# Designing a minibinder against a DUF934 domain-containing protein

The target is a DUF934 domain-containing protein from a Rickettsiales bacterium.

Target sequence: MIVLNGINESIDLYKKVTKIEEIKSIQYCLIDQDMLVKLCKYEITENHYIGLKLFSNSSLIDNLSDYINKLSLIEIEFEYFKDGRPFTMAKDLRQILNYKGEIRASGNILPDQYIFLCRCGFSSVKIDERQKKTWVEIYNNDPKLKYQVD

Starting binder: MKEKYRPIYEAGMKLKNAAKAGEPKETLQALADELVEAMDKNGDKFFIKVAADSIKRALDDPSDLPNKDVAEYVIIILDLLFEELNE

Computed backbone of the complex, before any changes:
């Protein structure tokens, strides 16, 4: 598995953490929403990176806006192919909560969806490295993404 | 919106309204066929072709996907398509 951001490949540094006491010893932590609420009681030092794991059926907690600036990653796992719920979640994170960090798609995703993912606010995909060429081809075929200038 | 895109937009809006109303899958499939036909005649951009084809495949898939989640996916892609048609 690799992470693809536009056409750029990287490794996934985040590790699943289910015990609050382990967070201090793990530089890149992937946690659920319950853990995120508990984490507000603990001081996070520099060089710690917190990612939130969500699923297609996740309900965003009411006070997520209070925690969202602490997140360097939000990963949304697609429960099945052609699932609209993660797209709605990403749009809400960008437009309502003004989240500026990485939004990553994982799970049941297809290369044809890459341009839809990007246009809905996803910045990266976690994919099998053998599919990289196909995902990059789809990305490069959308002029809006290829020529986008910040 | 360019005049040549109006048939695509009209077909897409019919499909979007039917999906929001919870119409039967067979009705949505027929409207998606109309959308693809309009795209074949009037579409000249990669995004328009991929969007229309993706909608049709999502509705034609015989899998056990929940109908409401497929409708949401179709509506999301239709909204992106409408944004593209207005460029």

All structures and changes in binding described here come from computation, not from experiment.

## Helix 4 and its flanks

The first mutant changes the binder's phenylalanine 47 to arginine, glutamate 72 to leucine and tyrosine 73 to serine, and is predicted to bind far more weakly. Originally, Phe47 lies against the target's Ile115, Phe116 and Arg119, Glu72 hydrogen-bonds to target Thr88, and Tyr73 covers target Phe87 while hydrogen-bonding to Gln113. The mutant cannot be placed reliably on the target. Losing aromatic surface and hydrogen bonds together is a plausible cause, but no single replacement can be blamed.

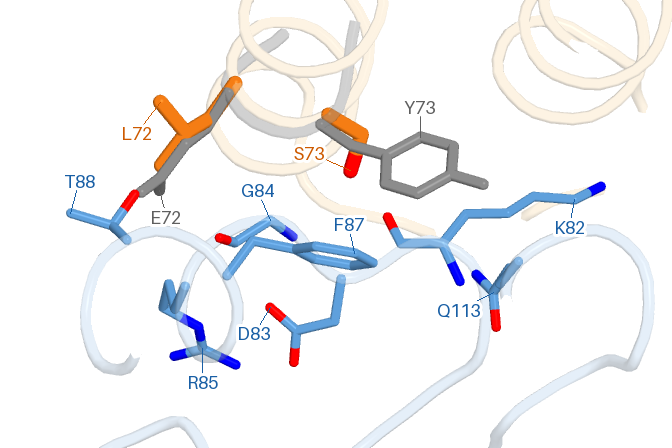
Tyrosine 73 to serine and glutamate 72 to leucine, overlaid on the earlier pose, with old side chains gray, new ones orange and target residues, including Phe87, Thr88 and Gln113, blue. Only one of the repeated predictions is pictured each time, with dashes for its possible hydrogen bonds; the discussion ignores those that don't recur across predictions.

With leucine 65 to valine and isoleucine 76 to tyrosine, the predicted effect is strongly negative. Binder Leu65 and Ile76 rest on the target's Tyr80 and Phe87, respectively. Again the mutant has no dependable pose, so we can only suspect that valine falls short or that tyrosine crowds its site.

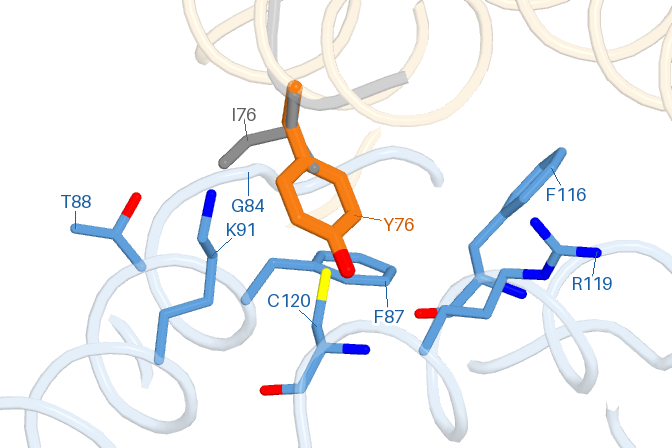
Isoleucine 76 to tyrosine, overlaid on the earlier pose near target Phe87, Thr88 and Phe116.

Changing valine 70 to threonine and glutamate 87 to serine gives a mutant predicted to bind more tightly. Binder Thr70 grazes target Lys82, where valine had no lasting contact, while Ser87 gives up a salt bridge to target Lys144. Elsewhere, binder Val50 reaches target Asp112 and binder Arg57 reaches target Phe81. The edited sites alone hardly explain the gain. Both replacements are carried forward in the best design so far.

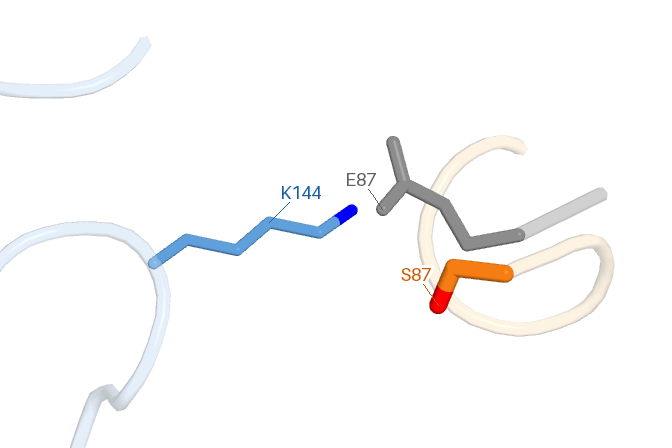
Glutamate 87 to serine beside target Lys144.

Serine 63 to aspartate, together with glutamate 83 to tyrosine, is predicted to weaken binding greatly. The binder loses the backbone hydrogen bond between Ser63 and target Lys82. Its Tyr83 settles on target Phe116, whereas the glutamate only brushed target Lys144. The whole binder sits differently, so the new aromatic contact belongs to another arrangement rather than adding to the old one.

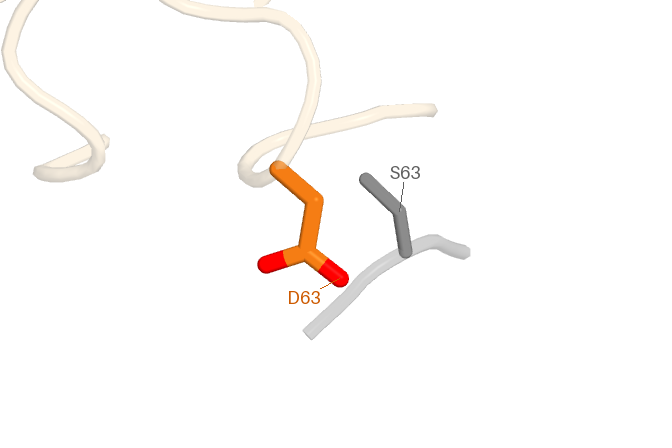
Serine 63 to aspartate, with the old binder overlaid on the new pose and no target residue near enough to draw.

## Helices 3 and 4, from target Lys82 to Asn141

The next mutant combines phenylalanine 46 to valine, arginine 57 to glutamine and tyrosine 73 to leucine. Its predicted binding is much weaker. Binder Val46 scarcely reaches target Asn141, where the ring used to rest, and neutral Gln57 forfeits the salt bridge to target Asp112. Binder Leu73 still meets target Lys82 and Phe87 but has no hydroxyl to offer Gln113. Any of these losses could contribute.

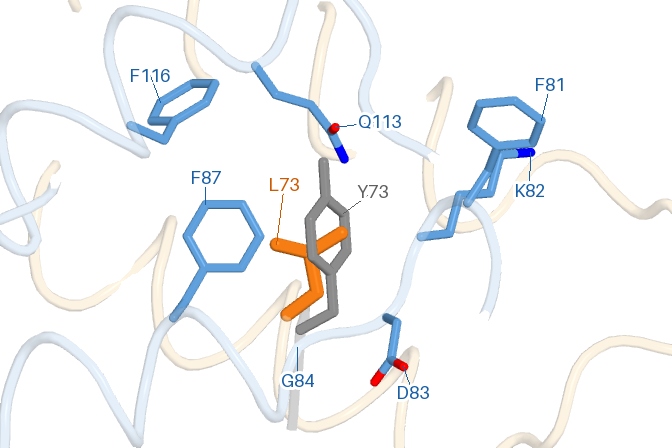
Tyrosine 73 to leucine among target Lys82, Phe87 and Gln113.

Valine 50 to isoleucine with aspartate 69 to histidine leaves predicted binding about the same. Binder Ile50 keeps valine's partners, the target's Asp112, Ile115 and Phe116. Binder His69 trades a salt bridge to target Arg85 for a hydrogen bond, but also removes a negative charge from beside target Asp83. These effects may cancel, and the pair is not adopted here.

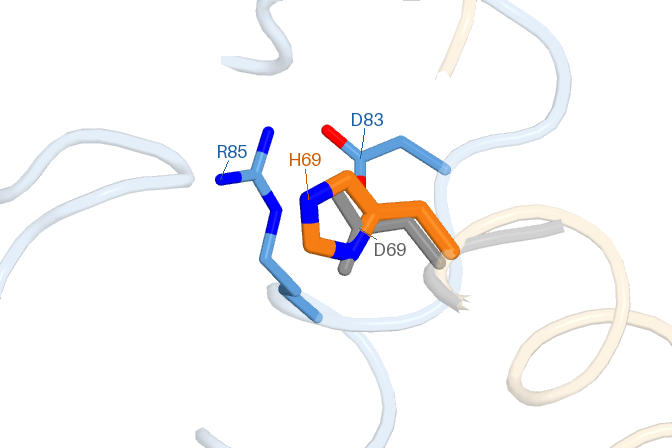
Aspartate 69 to histidine beside target Asp83 and Arg85.

For aspartate 64 to leucine and tyrosine 73 to glutamine, the predicted effect is sharply negative. Binder Leu64 gains contact with target Lys82, but Gln73 retains only that lysine, abandoning the target's Asp83, Phe87 and Gln113. Serine, leucine and glutamine at position 73 have all accompanied large predicted losses. This suggests that tyrosine's combination of ring and hydroxyl matters, although it is never replaced alone.

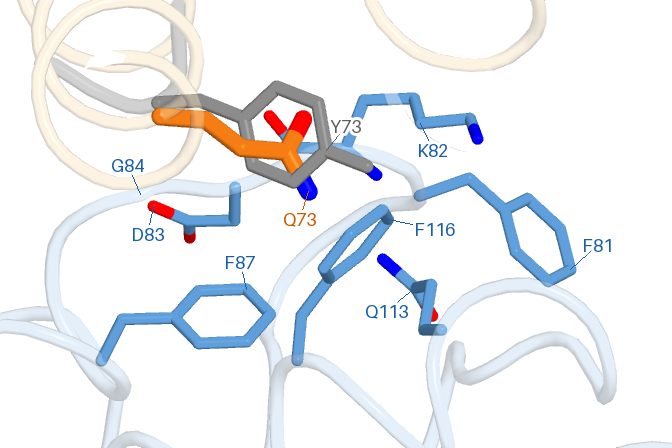
Tyrosine 73 to glutamine among target Lys82, Phe87 and Gln113.

A mutant carrying phenylalanine 46 to methionine and leucine 65 to phenylalanine is predicted to bind more weakly. Binder Met46 leaves target Asn141 for Ile115 and Asp142. Binder Phe65 makes no lasting contact, whereas leucine nestled against the target's Tyr80, Lys82 and Asp83. A larger hydrophobic side chain does not necessarily cover more of the target.

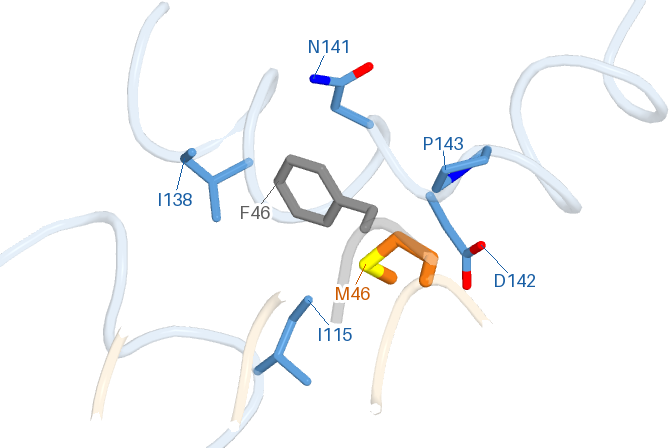
Phenylalanine 46 to methionine near target Ile115, Asn141 and Asp142.

Valine 50 to methionine, alanine 58 to isoleucine and isoleucine 76 to valine together have a neutral predicted effect and are not kept. Binder Met50 still touches target Ile115 and Phe116, Ile58 stays at the margin near target Lys82, and Val76 loses target Gly84 but holds Phe87. The main greasy contacts survive, which probably explains the tolerance.

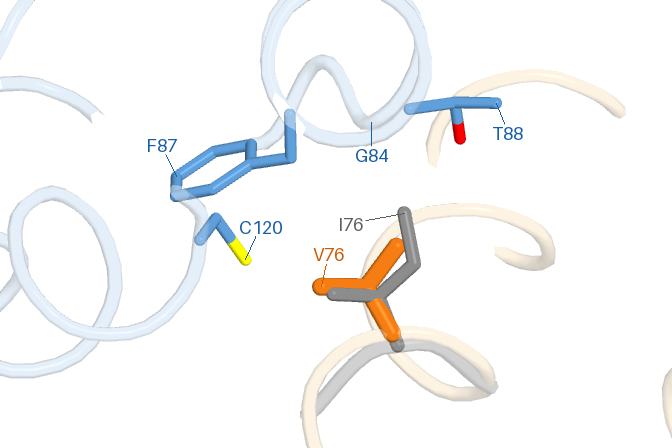
Isoleucine 76 to valine beside target Gly84 and Phe87.

## The binder's loop and neighboring helices

Combining valine 50 to isoleucine, proline 62 to aspartate and aspartate 69 to histidine has a positive predicted effect. Binder Ile50 now extends to target Ile138, and His69 again hydrogen-bonds to target Arg85. Since those two replacements were neutral as a pair, the comparison points to Asp62, at least in their company. Neither proline nor aspartate holds a contact with the target there, so any benefit is probably indirect, perhaps through the loop's shape or charge. This becomes the best design so far, with all three replacements carried forward.

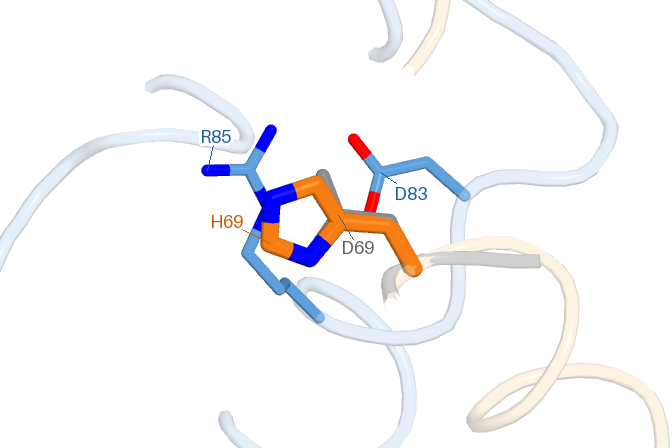
Aspartate 69 to histidine near target Asp83 and Arg85.

Predicted binding hardly moves with phenylalanine 47 to methionine and aspartate 64 to glutamate. Binder Met47 keeps target Phe116 and Arg119, and binder Phe46 picks up the contact with target Ile115 that position 47 drops. Binder Glu64 loses the aspartate's hydrogen bond to target Tyr80, which therefore seems dispensable. Neither replacement is retained.

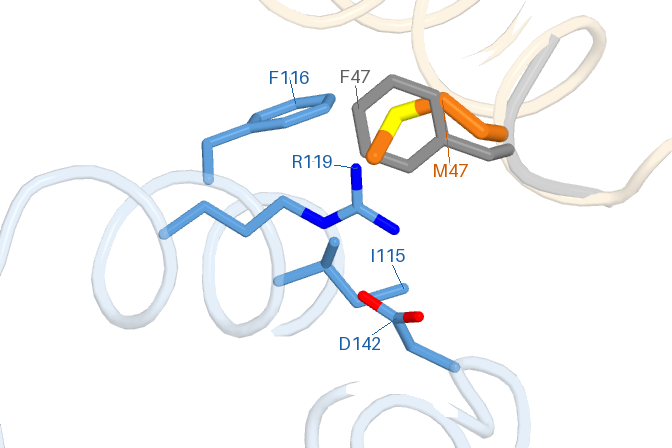
Phenylalanine 47 to methionine near target Ile115, Phe116 and Arg119.

Arginine 57 to tyrosine plus leucine 80 to phenylalanine is predicted to bind more weakly. Binder Tyr57 lies against target Lys82 and Leu110 but cannot form arginine's salt bridge to Asp112. Binder Phe80 touches target Arg119 and Cys120 while losing leucine's contact with Phe116. The added rings apparently do not repay these losses.

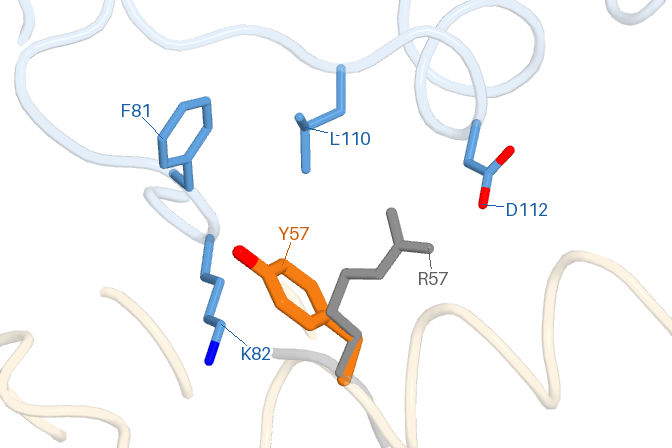
Arginine 57 to tyrosine among target Phe81, Lys82, Leu110 and Asp112.

The predicted effect of alanine 51 to leucine, leucine 65 to tyrosine and histidine 69 to tyrosine is large and negative. Binder Leu51 stays on target Phe116, and Tyr69 preserves histidine's contacts while adding target Tyr80. Binder Tyr65, however, leaves the target's Tyr80, Lys82 and Asp83 for Phe81. As with phenylalanine, a ring seems a poor fit at position 65, though the other replacements may share the blame.

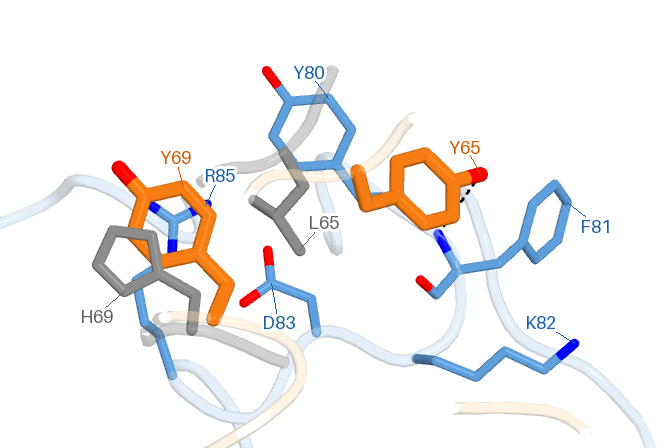
Histidine 69 to tyrosine and leucine 65 to tyrosine beside target Tyr80, Phe81, Lys82, Asp83 and Arg85.

When phenylalanine 47 to methionine is paired with serine 63 to proline, the mutant is predicted to bind more weakly. Binder Met47 keeps all the ring's partners, but Pro63 loses serine's contact with target Tyr80 and its hydrogen bond to Lys82. Because Met47 was tolerated earlier, proline is the likelier cause: it lacks a hydroxyl and constrains the backbone.

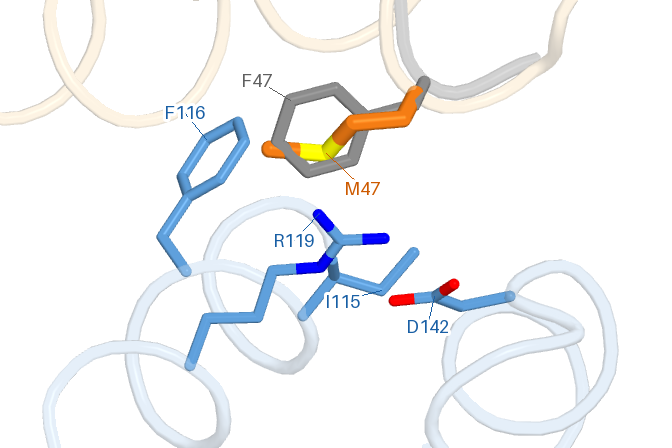
Phenylalanine 47 to methionine beside target Ile115, Phe116 and Arg119.

## Helix 3 and the surface around target Phe116

Phenylalanine 47 to tryptophan, alanine 51 to leucine and histidine 69 to arginine give a negative predicted effect. Binder Trp47 reaches target Pro143 but loses Phe116, which Leu51 still touches. Binder Arg69 puts a positive charge beside target Arg85, where histidine made a hydrogen bond. Both altered packing and repulsion are plausible causes.

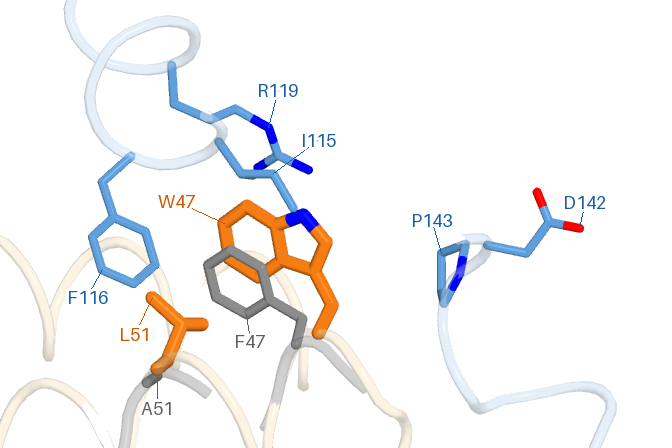
Phenylalanine 47 to tryptophan and alanine 51 to leucine near target Ile115, Phe116, Arg119 and Pro143.

With phenylalanine 46 to tyrosine and isoleucine 50 to valine, predicted binding is essentially unchanged. Binder Tyr46 still rests on target Asn141, and Val50 gives up only target Ile138, suggesting that this extra reach counts for little. The best design so far stands.

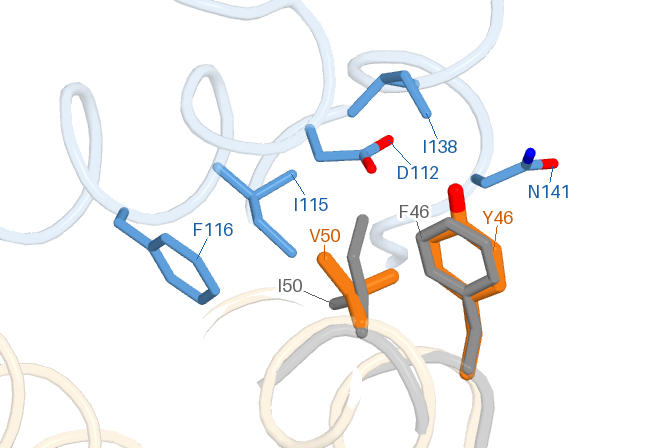
Isoleucine 50 to valine and phenylalanine 46 to tyrosine near target Ile115, Phe116, Ile138 and Asn141.

Replacing phenylalanine 47 with aspartate and arginine 57 with tryptophan is predicted to weaken binding. Binder Asp47 forms a salt bridge to target Arg119 but abandons Ile115 and Phe116. Binder Trp57 spreads over target Phe81, Lys82 and Leu110 but loses the salt bridge to Asp112. The original arrangement, hydrophobic at 47 and charged at 57, appears to suit this surface better.

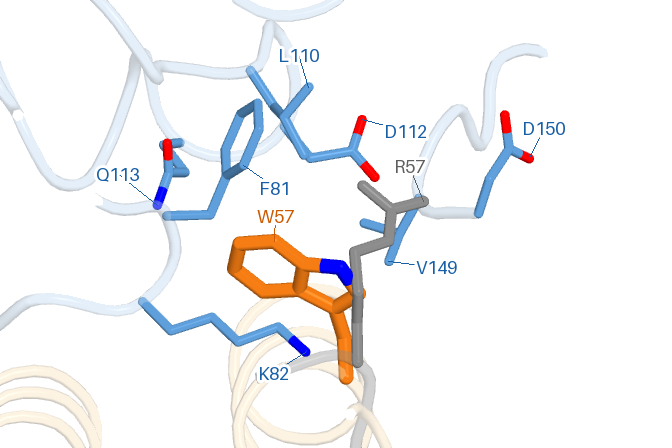
Arginine 57 to tryptophan among target Phe81, Lys82, Leu110 and Asp112.

## What this target wants from a binder

The best design overall carries valine 50 to isoleucine, proline 62 to aspartate, aspartate 69 to histidine, valine 70 to threonine and glutamate 87 to serine. It is predicted to bind much more tightly than the starting binder.

Final binder: MKEKYRPIYEAGMKLKNAAKAGEPKETLQALADELVEAMDKNGDKFFIKIAADSIKRALDDDSDLPNKHTAEYVIIILDLLFEELNS

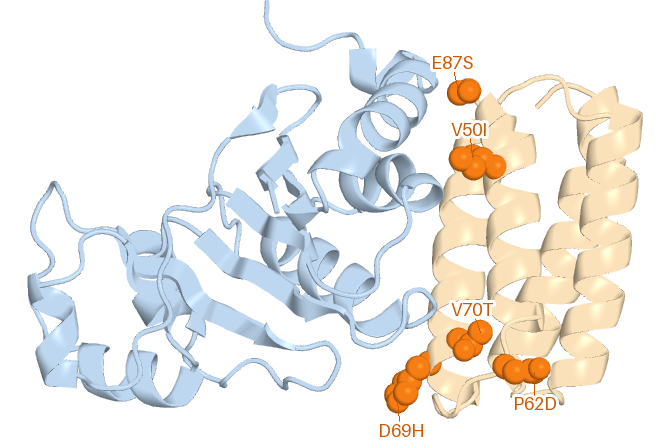
The final complex, with the target pale blue, the binder pale orange and side chains that differ from the start shown as orange spheres.

The predictions favor hydrophobic cover for the target's Phe87, Ile115 and Phe116. On the binder, that means phenylalanine or methionine at 47, valine, isoleucine or methionine at 50, isoleucine or valine at 76, and leucine at 80. They also favor keeping binder Tyr73 against target Phe87 and Gln113, binder Arg57 opposite target Asp112, and phenylalanine or tyrosine at 46 beside target Asn141.

Along the target's stretch from Tyr80 to Arg85, the preferred binder has Ser63 for hydrogen bonding, Leu65 for packing and histidine or aspartate at 69, supported by Asp62 and Thr70. The predictions argue against rings at 65 or 76, a positive charge facing target Arg85, and removing Ser63, Arg57 or Tyr73. Because every mutant combines replacements, these preferences are inferences rather than separately established effects.